Fitting a nanobody to a ParB N-terminal domain

A binder for this site must cover oily side chains while accommodating the charged groups that lie among them. The target, a ParB N-terminal domain-containing protein from Xanthomonadales, offers leucines and aromatic rings alongside aspartate, lysine and arginine, spread over helices and loops. The binder is a nanobody of 117 residues.

Target sequence: MDETDSIGAERVREAPAVTSTSGYRVDLVPIDTLQLHEEHDASYALQLSRTIQSDGVLLRPVVVEEASRTLLDGHHRLVALRSLGCRVVPCILLDYEDPRITLDSWSPDRSVSRLMVLSAAAHGPLLPPKTTRHIFDPDLGEIRVDLDALLADPAPNCVTTSSI

Starting nanobody: QVQLVESGGGLVQAGGSLRLSCAASGITFSMYFMAWYRQDPGKQRALVARISPSGIIDYDDSVKGRFTISRDNAKNTVHLQMNSLKPEDTAVYYCNAEDDLYTLEYWGQGTQVTVSS

The predicted pose of the binder on its target:
Amino acid sequence: MDETDSIGAERVREAPAVTSTSGYRVDLVPIDTLQLHEEHDASYALQLSRTIQSDGVLLRPVVVEEASRTLLDGHHRLVALRSLGCRVVPCILLDYEDPRITLDSWSPDRSVSRLMVLSAAAHGPLLPPKTTRHIFDPDLGEIRVDLDALLADPAPNCVTTSSI
Amino acid sequence: QVQLVESGGGLVQAGGSLRLSCAASGITFSMYFMAWYRQDPGKQRALVARISPSGIIDYDDSVKGRFTISRDNAKNTVHLQMNSLKPEDTAVYYCNAEDDLYTLEYWGQGTQVTVSS
């Protein structure tokens, strides 16, 4: 058993495909449970999907507010993965009060709040693209998750990697 | 090595114009969102304008109609045309590059823009 977080996995696998990066836990989450809060550049998302497909791997997780499943970071990556038919996505799930998150606004005349983000995700309308900026300290770092692992159906309680 | 090099800043009278340029190297430029931020003394950097890889543009409300962002993917450059400048536009302006695949972010060193009344 060569697990670092859980007890009792076995061979056919190294460590799970995604475990942590820069001190953040990364879990595979069903992609259809995630809520966007901003509009996106659809042409760019398509370009990204082609790059991910060609690479065969995803190198960066998305960030999600755990309670609401609101996407905080990675809108174009999420849209790209959906277009590829992915069933799960590598997520960092955080409480919005996590001190590692800073939410920026564009100008003094326009404030952006956590409530505005959550409301846009839950009730619409989606905010214009690049309205909010979520900053993470430490930075998220890099993961390496095979695209094939993201195409598999999610496990019943997909909290960690979907390794079998 | 990634480098973003700004130019075109300086001193200008109110109502005047400046054109900022940013030359990028060490990135696949066509995959990056390019942006201009500005920083007033004692404040955080604030977005002025952003242009997506496909050309979708977003402006801060305070500069709409006065500033124009553009990019030249063949020359790996992004520009900010600043017209009808006001004293409150005085700031250090930074070039920013960000990709959404890896969430990599790069900053230039900044260029001073000073608008005298």

Every structure and every effect on binding described here is computed from a model of the interface, not measured. Residues are numbered sequentially along each chain, not by an antibody convention. Each variant is built on and compared with the template, the best design up to that point. Edits always refer to the nanobody.

The first edit is L101Y, in CDR3, where leucine rests against the target's Leu48, Thr51 and Ile52. It leaves the predicted hold on the target much tighter, and this variant becomes the template. Tyr101 lies against the target's Leu48, Leu58, Leu59, Arg60 and Arg77. Its side chain hydrogen-bonds to the backbone of Leu59, and its own backbone bonds to Tyr44. Tyrosine probably suits this pocket because its ring covers nonpolar surface while its hydroxyl satisfies a backbone group.

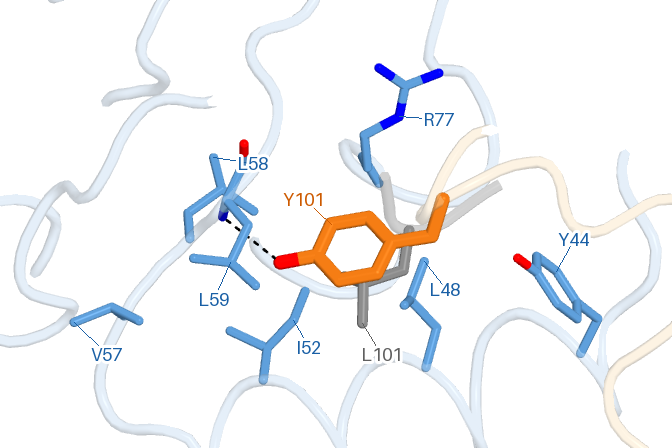
L101Y is shown near the target's Leu48, Leu59 and Arg77, with the old side chain gray, the new one orange and target residues blue. Only one of the repeated predictions is pictured each time, with dashes for its possible hydrogen bonds; the discussion ignores those that don't recur across predictions.

P53Q replaces a CDR2 proline that touches the target's Tyr44. The computed outcome is a large loss. Glutamine still reaches Tyr44, but contacts shift elsewhere, and the binder's Arg50 and Tyr59 lose hydrogen bonds to the target's Lys130 and Arg110. Proline's rigid ring may help hold the loop in register.

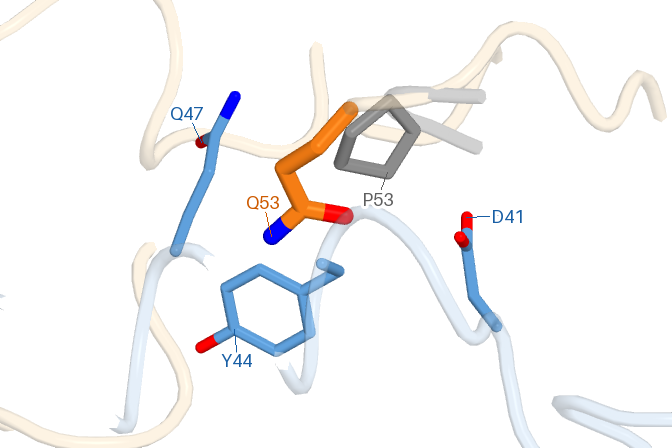
P53Q is shown with the target's Asp41, Tyr44 and Gln47.

The next variant combines P53W and Y101I, replacing both the proline beside the target's Tyr44 and the tyrosine bonded to its Leu59. Binding is predicted to be greatly weakened, and the model finds no reliable placement for the nanobody. Isoleucine cannot make the hydroxyl bond and tryptophan may crowd CDR2, but the effects cannot be separated.

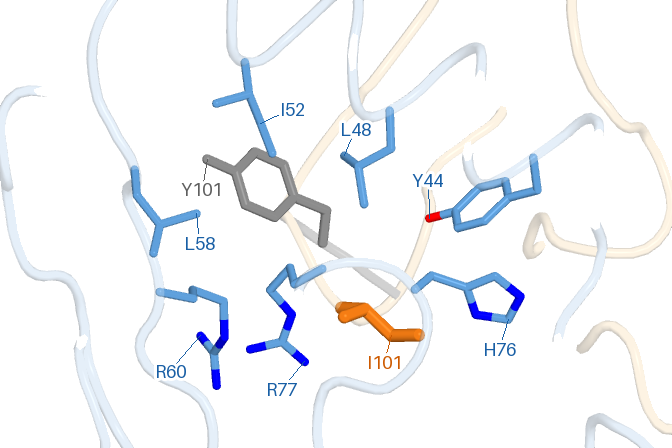
Y101I is shown with the target's Leu48, Ile52, Leu58 and Arg77.

M31W changes a CDR1 methionine that lies against the target's Tyr44 and Gln47. In the model, it seems to diminish affinity sharply. Despite its size, tryptophan only grazes Tyr44, Gln47 and Thr51. A flexible chain can presumably follow this helix surface more closely than a broad, rigid ring can.

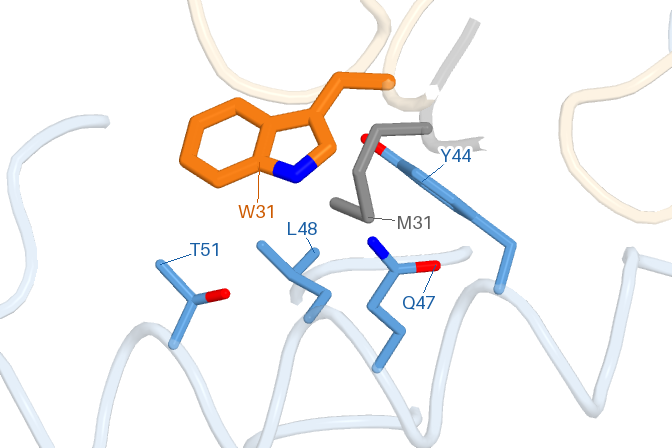
M31W is shown with the target's Tyr44, Gln47 and Thr51.

F33I and Y59F come together. The binder's Phe33, in CDR1, contacts the target's Tyr44 and Lys130, while Tyr59, in CDR2, bonds through its backbone to Arg110. The predicted interaction is much weakened, with no dependable arrangement of the complex. Phenylalanine retains the backbone atoms at 59, so the loss of the ring at 33 is the likelier cause, though this pair cannot establish it.

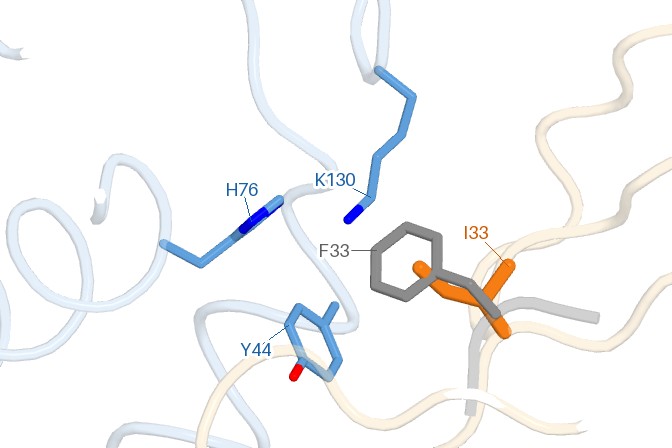
F33I is shown with the target's Tyr44, His76 and Lys130.

Y101W puts a larger aromatic residue where tyrosine sits among the target's Leu48, Leu58 and Leu59. This binder is expected to engage the target far less tightly than the template does, and its position is uncertain. Aromatic character alone appears insufficient, since tryptophan has a different outline and carries its hydrogen-bond donor in a different place.

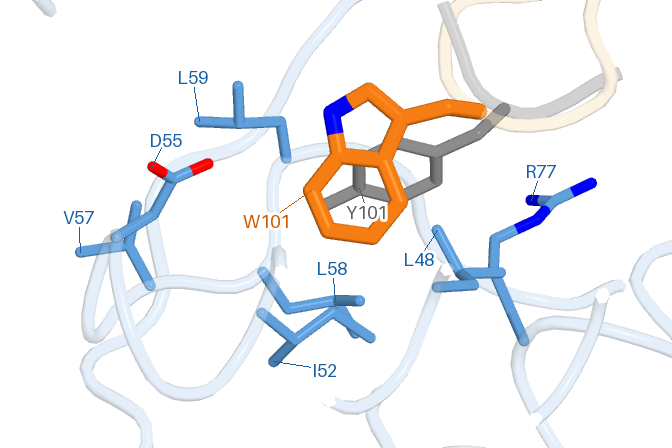
Y101W is shown with the target's Leu48, Ile52, Leu59 and Arg77.

T103I alters a CDR3 threonine that leans on the target's Arg60. It leaves the modelled grip much looser. Isoleucine keeps the Arg60 contact, but the salt bridge from the binder's Glu98 to the target's Lys130 disappears. The longer side chain may nudge CDR3, although the local contacts do not explain so large a change.

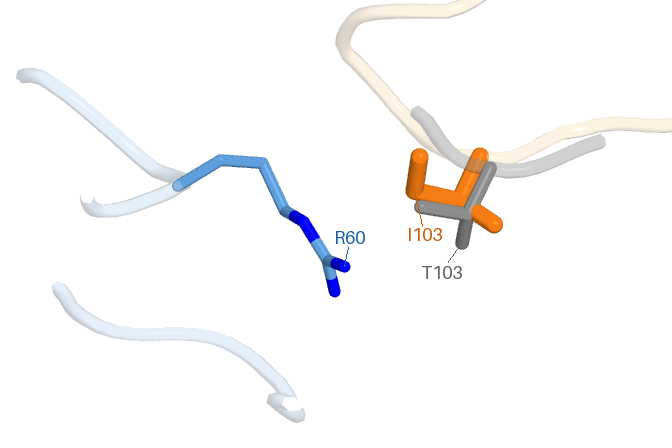
T103I is shown with the target's Arg60.

F33M and Y59W replace the ring that meets the target's Tyr44 and Lys130 and the residue whose backbone binds its Arg110. The predicted result is a heavy loss against the template, and no convincing complex emerges. Methionine lacks a flat face and tryptophan adds bulk, so either could be responsible.

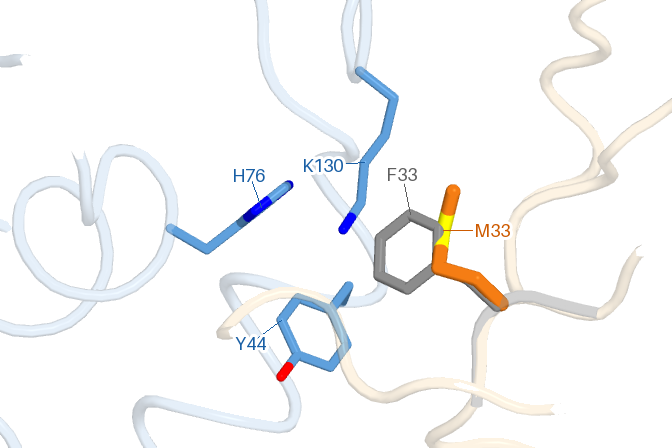
F33M is shown with the target's Tyr44, His76 and Lys130, with the variant laid onto the earlier design's pose.

Y101G removes the side chain that spans the target's pocket from Leu48 to Arg77. Computed binding falls far below that of the template, and the nanobody has no well-defined placement. Glycine would leave the pocket empty and also make CDR3 more flexible.

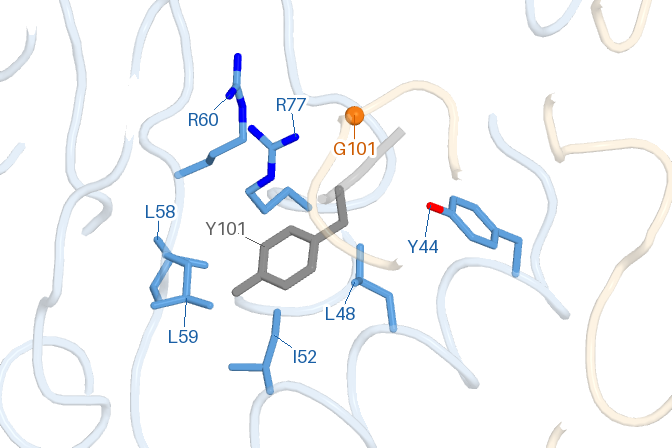
Y101G is shown with the target's Leu48, Leu58, Leu59 and Arg77.

M31F and F33L exchange two CDR1 residues that flank the target's Tyr44 and also touch Gln47 and Lys130, respectively. Together they appear to reduce predicted affinity greatly. The model cannot settle on a bound arrangement, so neither edit can be assessed from its contacts.

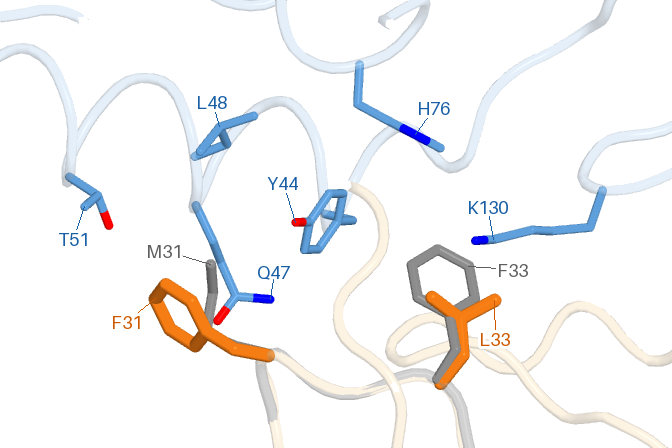
M31F and F33L are shown with the target's Tyr44, Gln47, His76 and Lys130, with the variant laid onto the earlier design's pose.

F33L is then tried alone, again replacing the ring beside the target's Tyr44 and Lys130. The modelled interaction is greatly weakened. Leucine contacts the target's Trp106 instead, and the binder's Asp58 and Tyr59 lose their salt bridge and backbone bond to the target's Arg110. The binder seems to have shifted, which suggests that a flat ring at 33 helps to seat it.

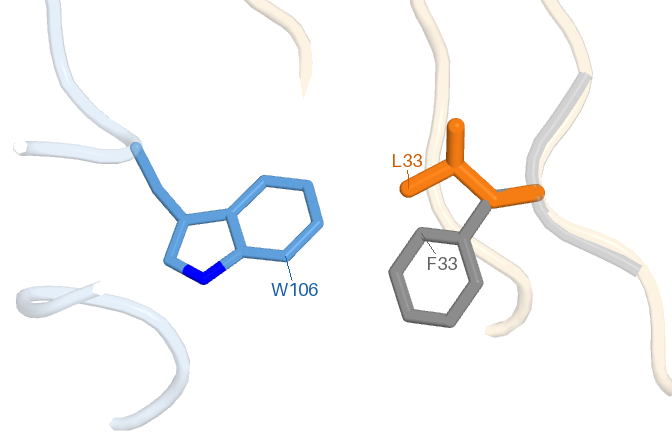
F33L is shown with the target's Trp106, with the old binder laid onto the new pose.

S54R is paired with Y101F. Ser54, in CDR2, hydrogen-bonds to the target's Asp41 through both side chain and backbone, and the side chain of Tyr101 bonds to the target's Leu59. This binder is predicted to engage far less tightly, and it cannot be placed with confidence. Arginine complements aspartate in charge but may be too long here, while phenylalanine lacks the hydroxyl. The pairing leaves the cost of each unknown.

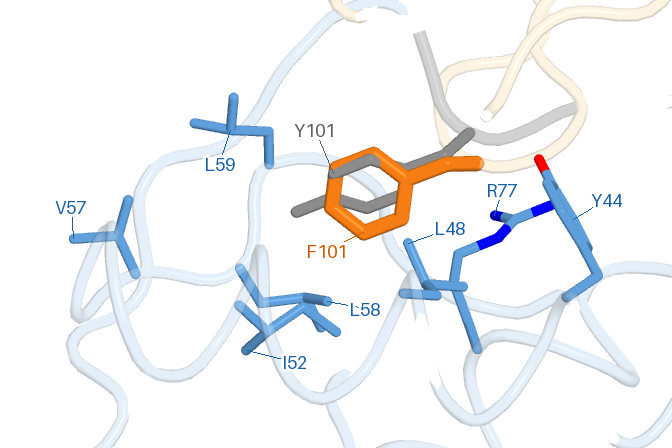
Y101F is shown with the target's Leu48, Leu58, Leu59 and Arg77.

Y101R puts a positive charge in place of the ring that lies against the target's leucines, Arg60 and Arg77. It leaves the computed hold far looser, without a trustworthy bound structure. Burying a charge among leucines and beside other arginines is probably costly.

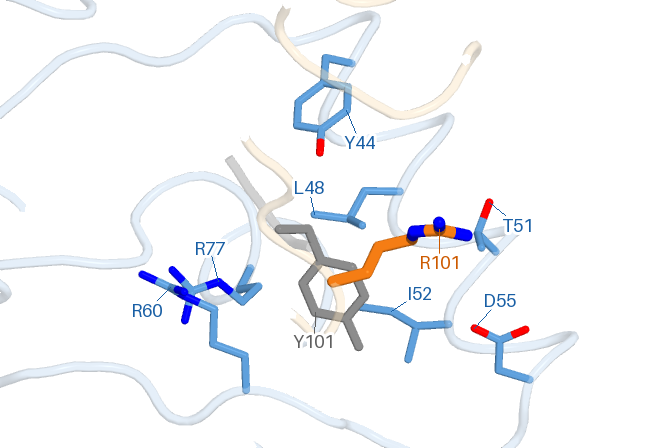
Y101R is shown with the target's Leu48, Asp55, Arg60 and Arg77.

Y59L accompanies Y101G, changing the backbone partner of the target's Arg110 and the occupant of its leucine pocket. The predicted outcome is a large loss. The binder's Leu59 makes no lasting contact, and Gly101 retains only the backbone bond to the target's Tyr44. Since Y101G alone is already very damaging, this says little about position 59.

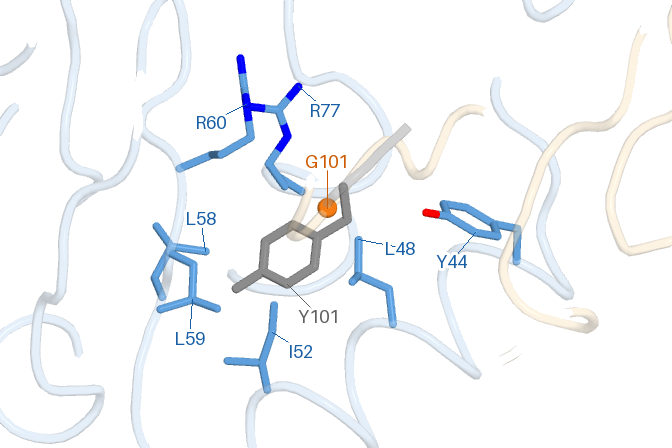
Y101G is shown with the target's Tyr44, Leu48, Leu59 and Arg77.

F33W and Y102F alter the ring at the target's Tyr44 and Lys130 and a CDR3 tyrosine that touches its Leu59. Predicted binding improves, and both edits pass into the template. Trp33 contacts the target's Asp41, His76 and Lys130, while Phe102 meets Thr51. The binder's Arg50 trades a hydrogen bond to the backbone of Lys130 for one to that of Trp106. The wider ring at 33 may cover its site better, but the gain belongs to the pair.

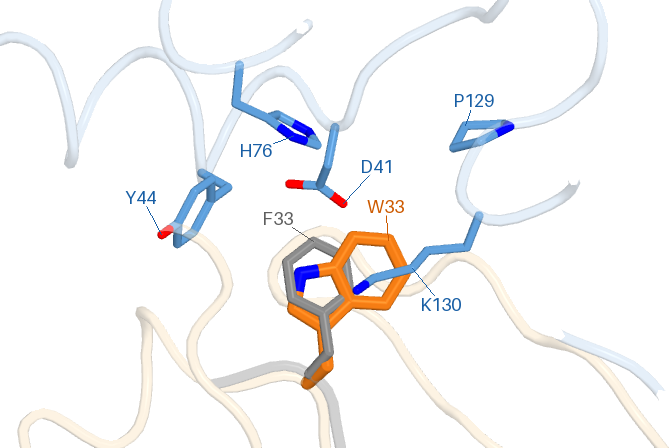
F33W is shown with the target's Asp41, Tyr44, His76 and Lys130.

W33E substitutes an acid for the ring now touching the target's Asp41, His76 and Lys130. It seems to lower computed affinity drastically, and no reliable docking remains. Glutamate could pair with Lys130, but it gives up the aromatic surface and would bring a negative charge near Asp41.

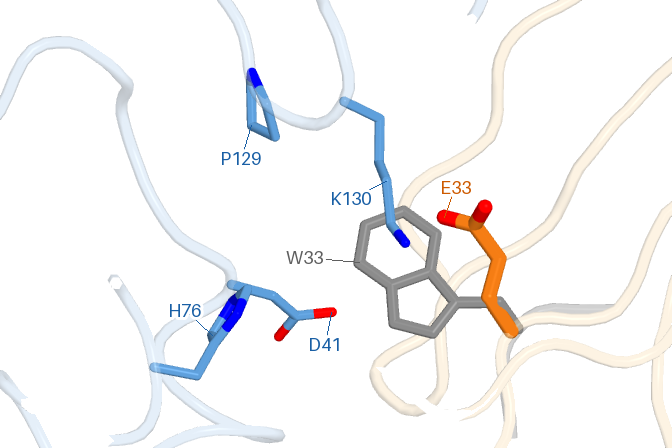
W33E is shown with the target's Asp41, His76 and Lys130.

T103V replaces the threonine against the target's Arg60 with a nonpolar residue of similar shape. The predicted interaction is about preserved, and the template keeps threonine. Valine maintains the Arg60 contact. Together with the isoleucine result, obtained on the earlier template, this suggests that size matters more here than the hydroxyl does.

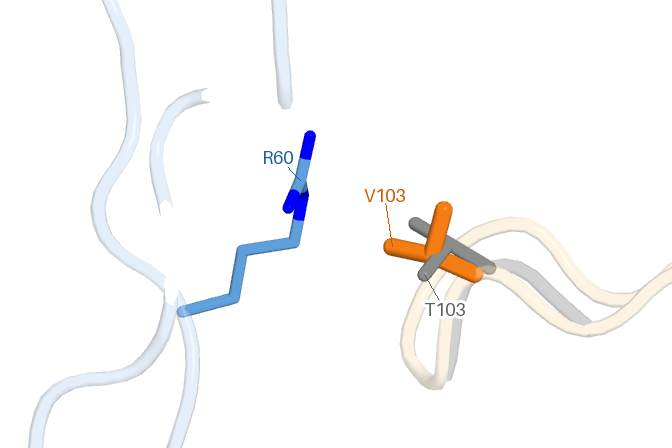
T103V is shown with the target's Arg60.

S54G removes the serine side chain, which joins its own backbone in hydrogen-bonding to the target's Asp41. This binder is expected to engage more tightly than the template does, and the edit is kept. Gly54 retains the backbone bond. Elsewhere, Trp33 loses contact with Asp41, and the binder's Asp61 gives up both a backbone bond and a like-charge approach to the target's Asp109. Easier bending of the loop or relief of that repulsion may contribute, but the contacts do not settle the cause.

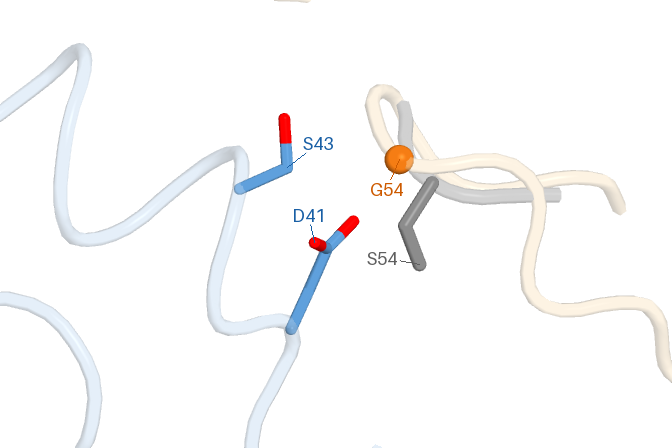
S54G is shown with the target's Asp41 and Ser43.

This last variant is the best overall. It carries F33W, S54G, L101Y and Y102F, has a confidently modelled interface, and is predicted to bind far better than the starting nanobody.

Final nanobody: QVQLVESGGGLVQAGGSLRLSCAASGITFSMYWMAWYRQDPGKQRALVARISPGGIIDYDDSVKGRFTISRDNAKNTVHLQMNSLKPEDTAVYYCNAEDDYFTLEYWGQGTQVTVSS

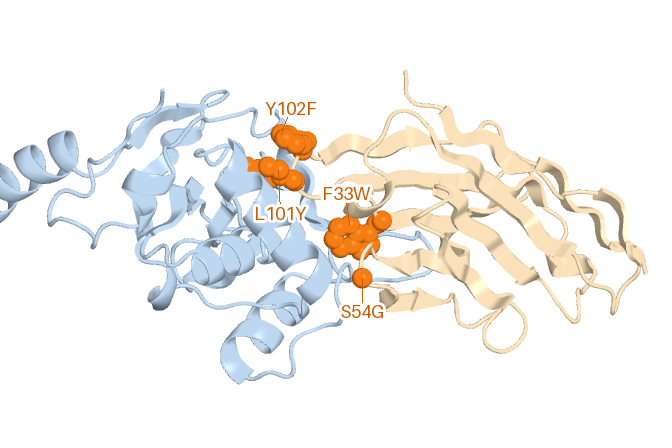
The final complex is shown with the target pale blue, the binder pale orange and the side chains that differ from the start as orange spheres.

For this target, the predictions favor an interface built on two aromatic residues of the binder. Position 101 calls for tyrosine, with its ring among the target's Leu48, Leu58, Leu59 and Arg77 and its hydroxyl within reach of the Leu59 backbone. Position 33 calls for a flat ring against Tyr44, His76 and Lys130, and tryptophan there, together with Phe102, does best. Around these, the model prefers flexible Met31 and rigid Pro53 beside the target's Tyr44, glycine at 54 by Asp41, and a compact threonine or valine at 103 by Arg60. In the final model, the binder's acids complete the interface, with Asp58 pairing with Arg110, Glu98 and Asp100 with Lys130, and Glu105 with Arg133, although none was edited.

The predictions argue against aliphatic or acidic residues at 33, against emptying, enlarging or charging the side chain at 101, and against added bulk at 31, 53 or 103.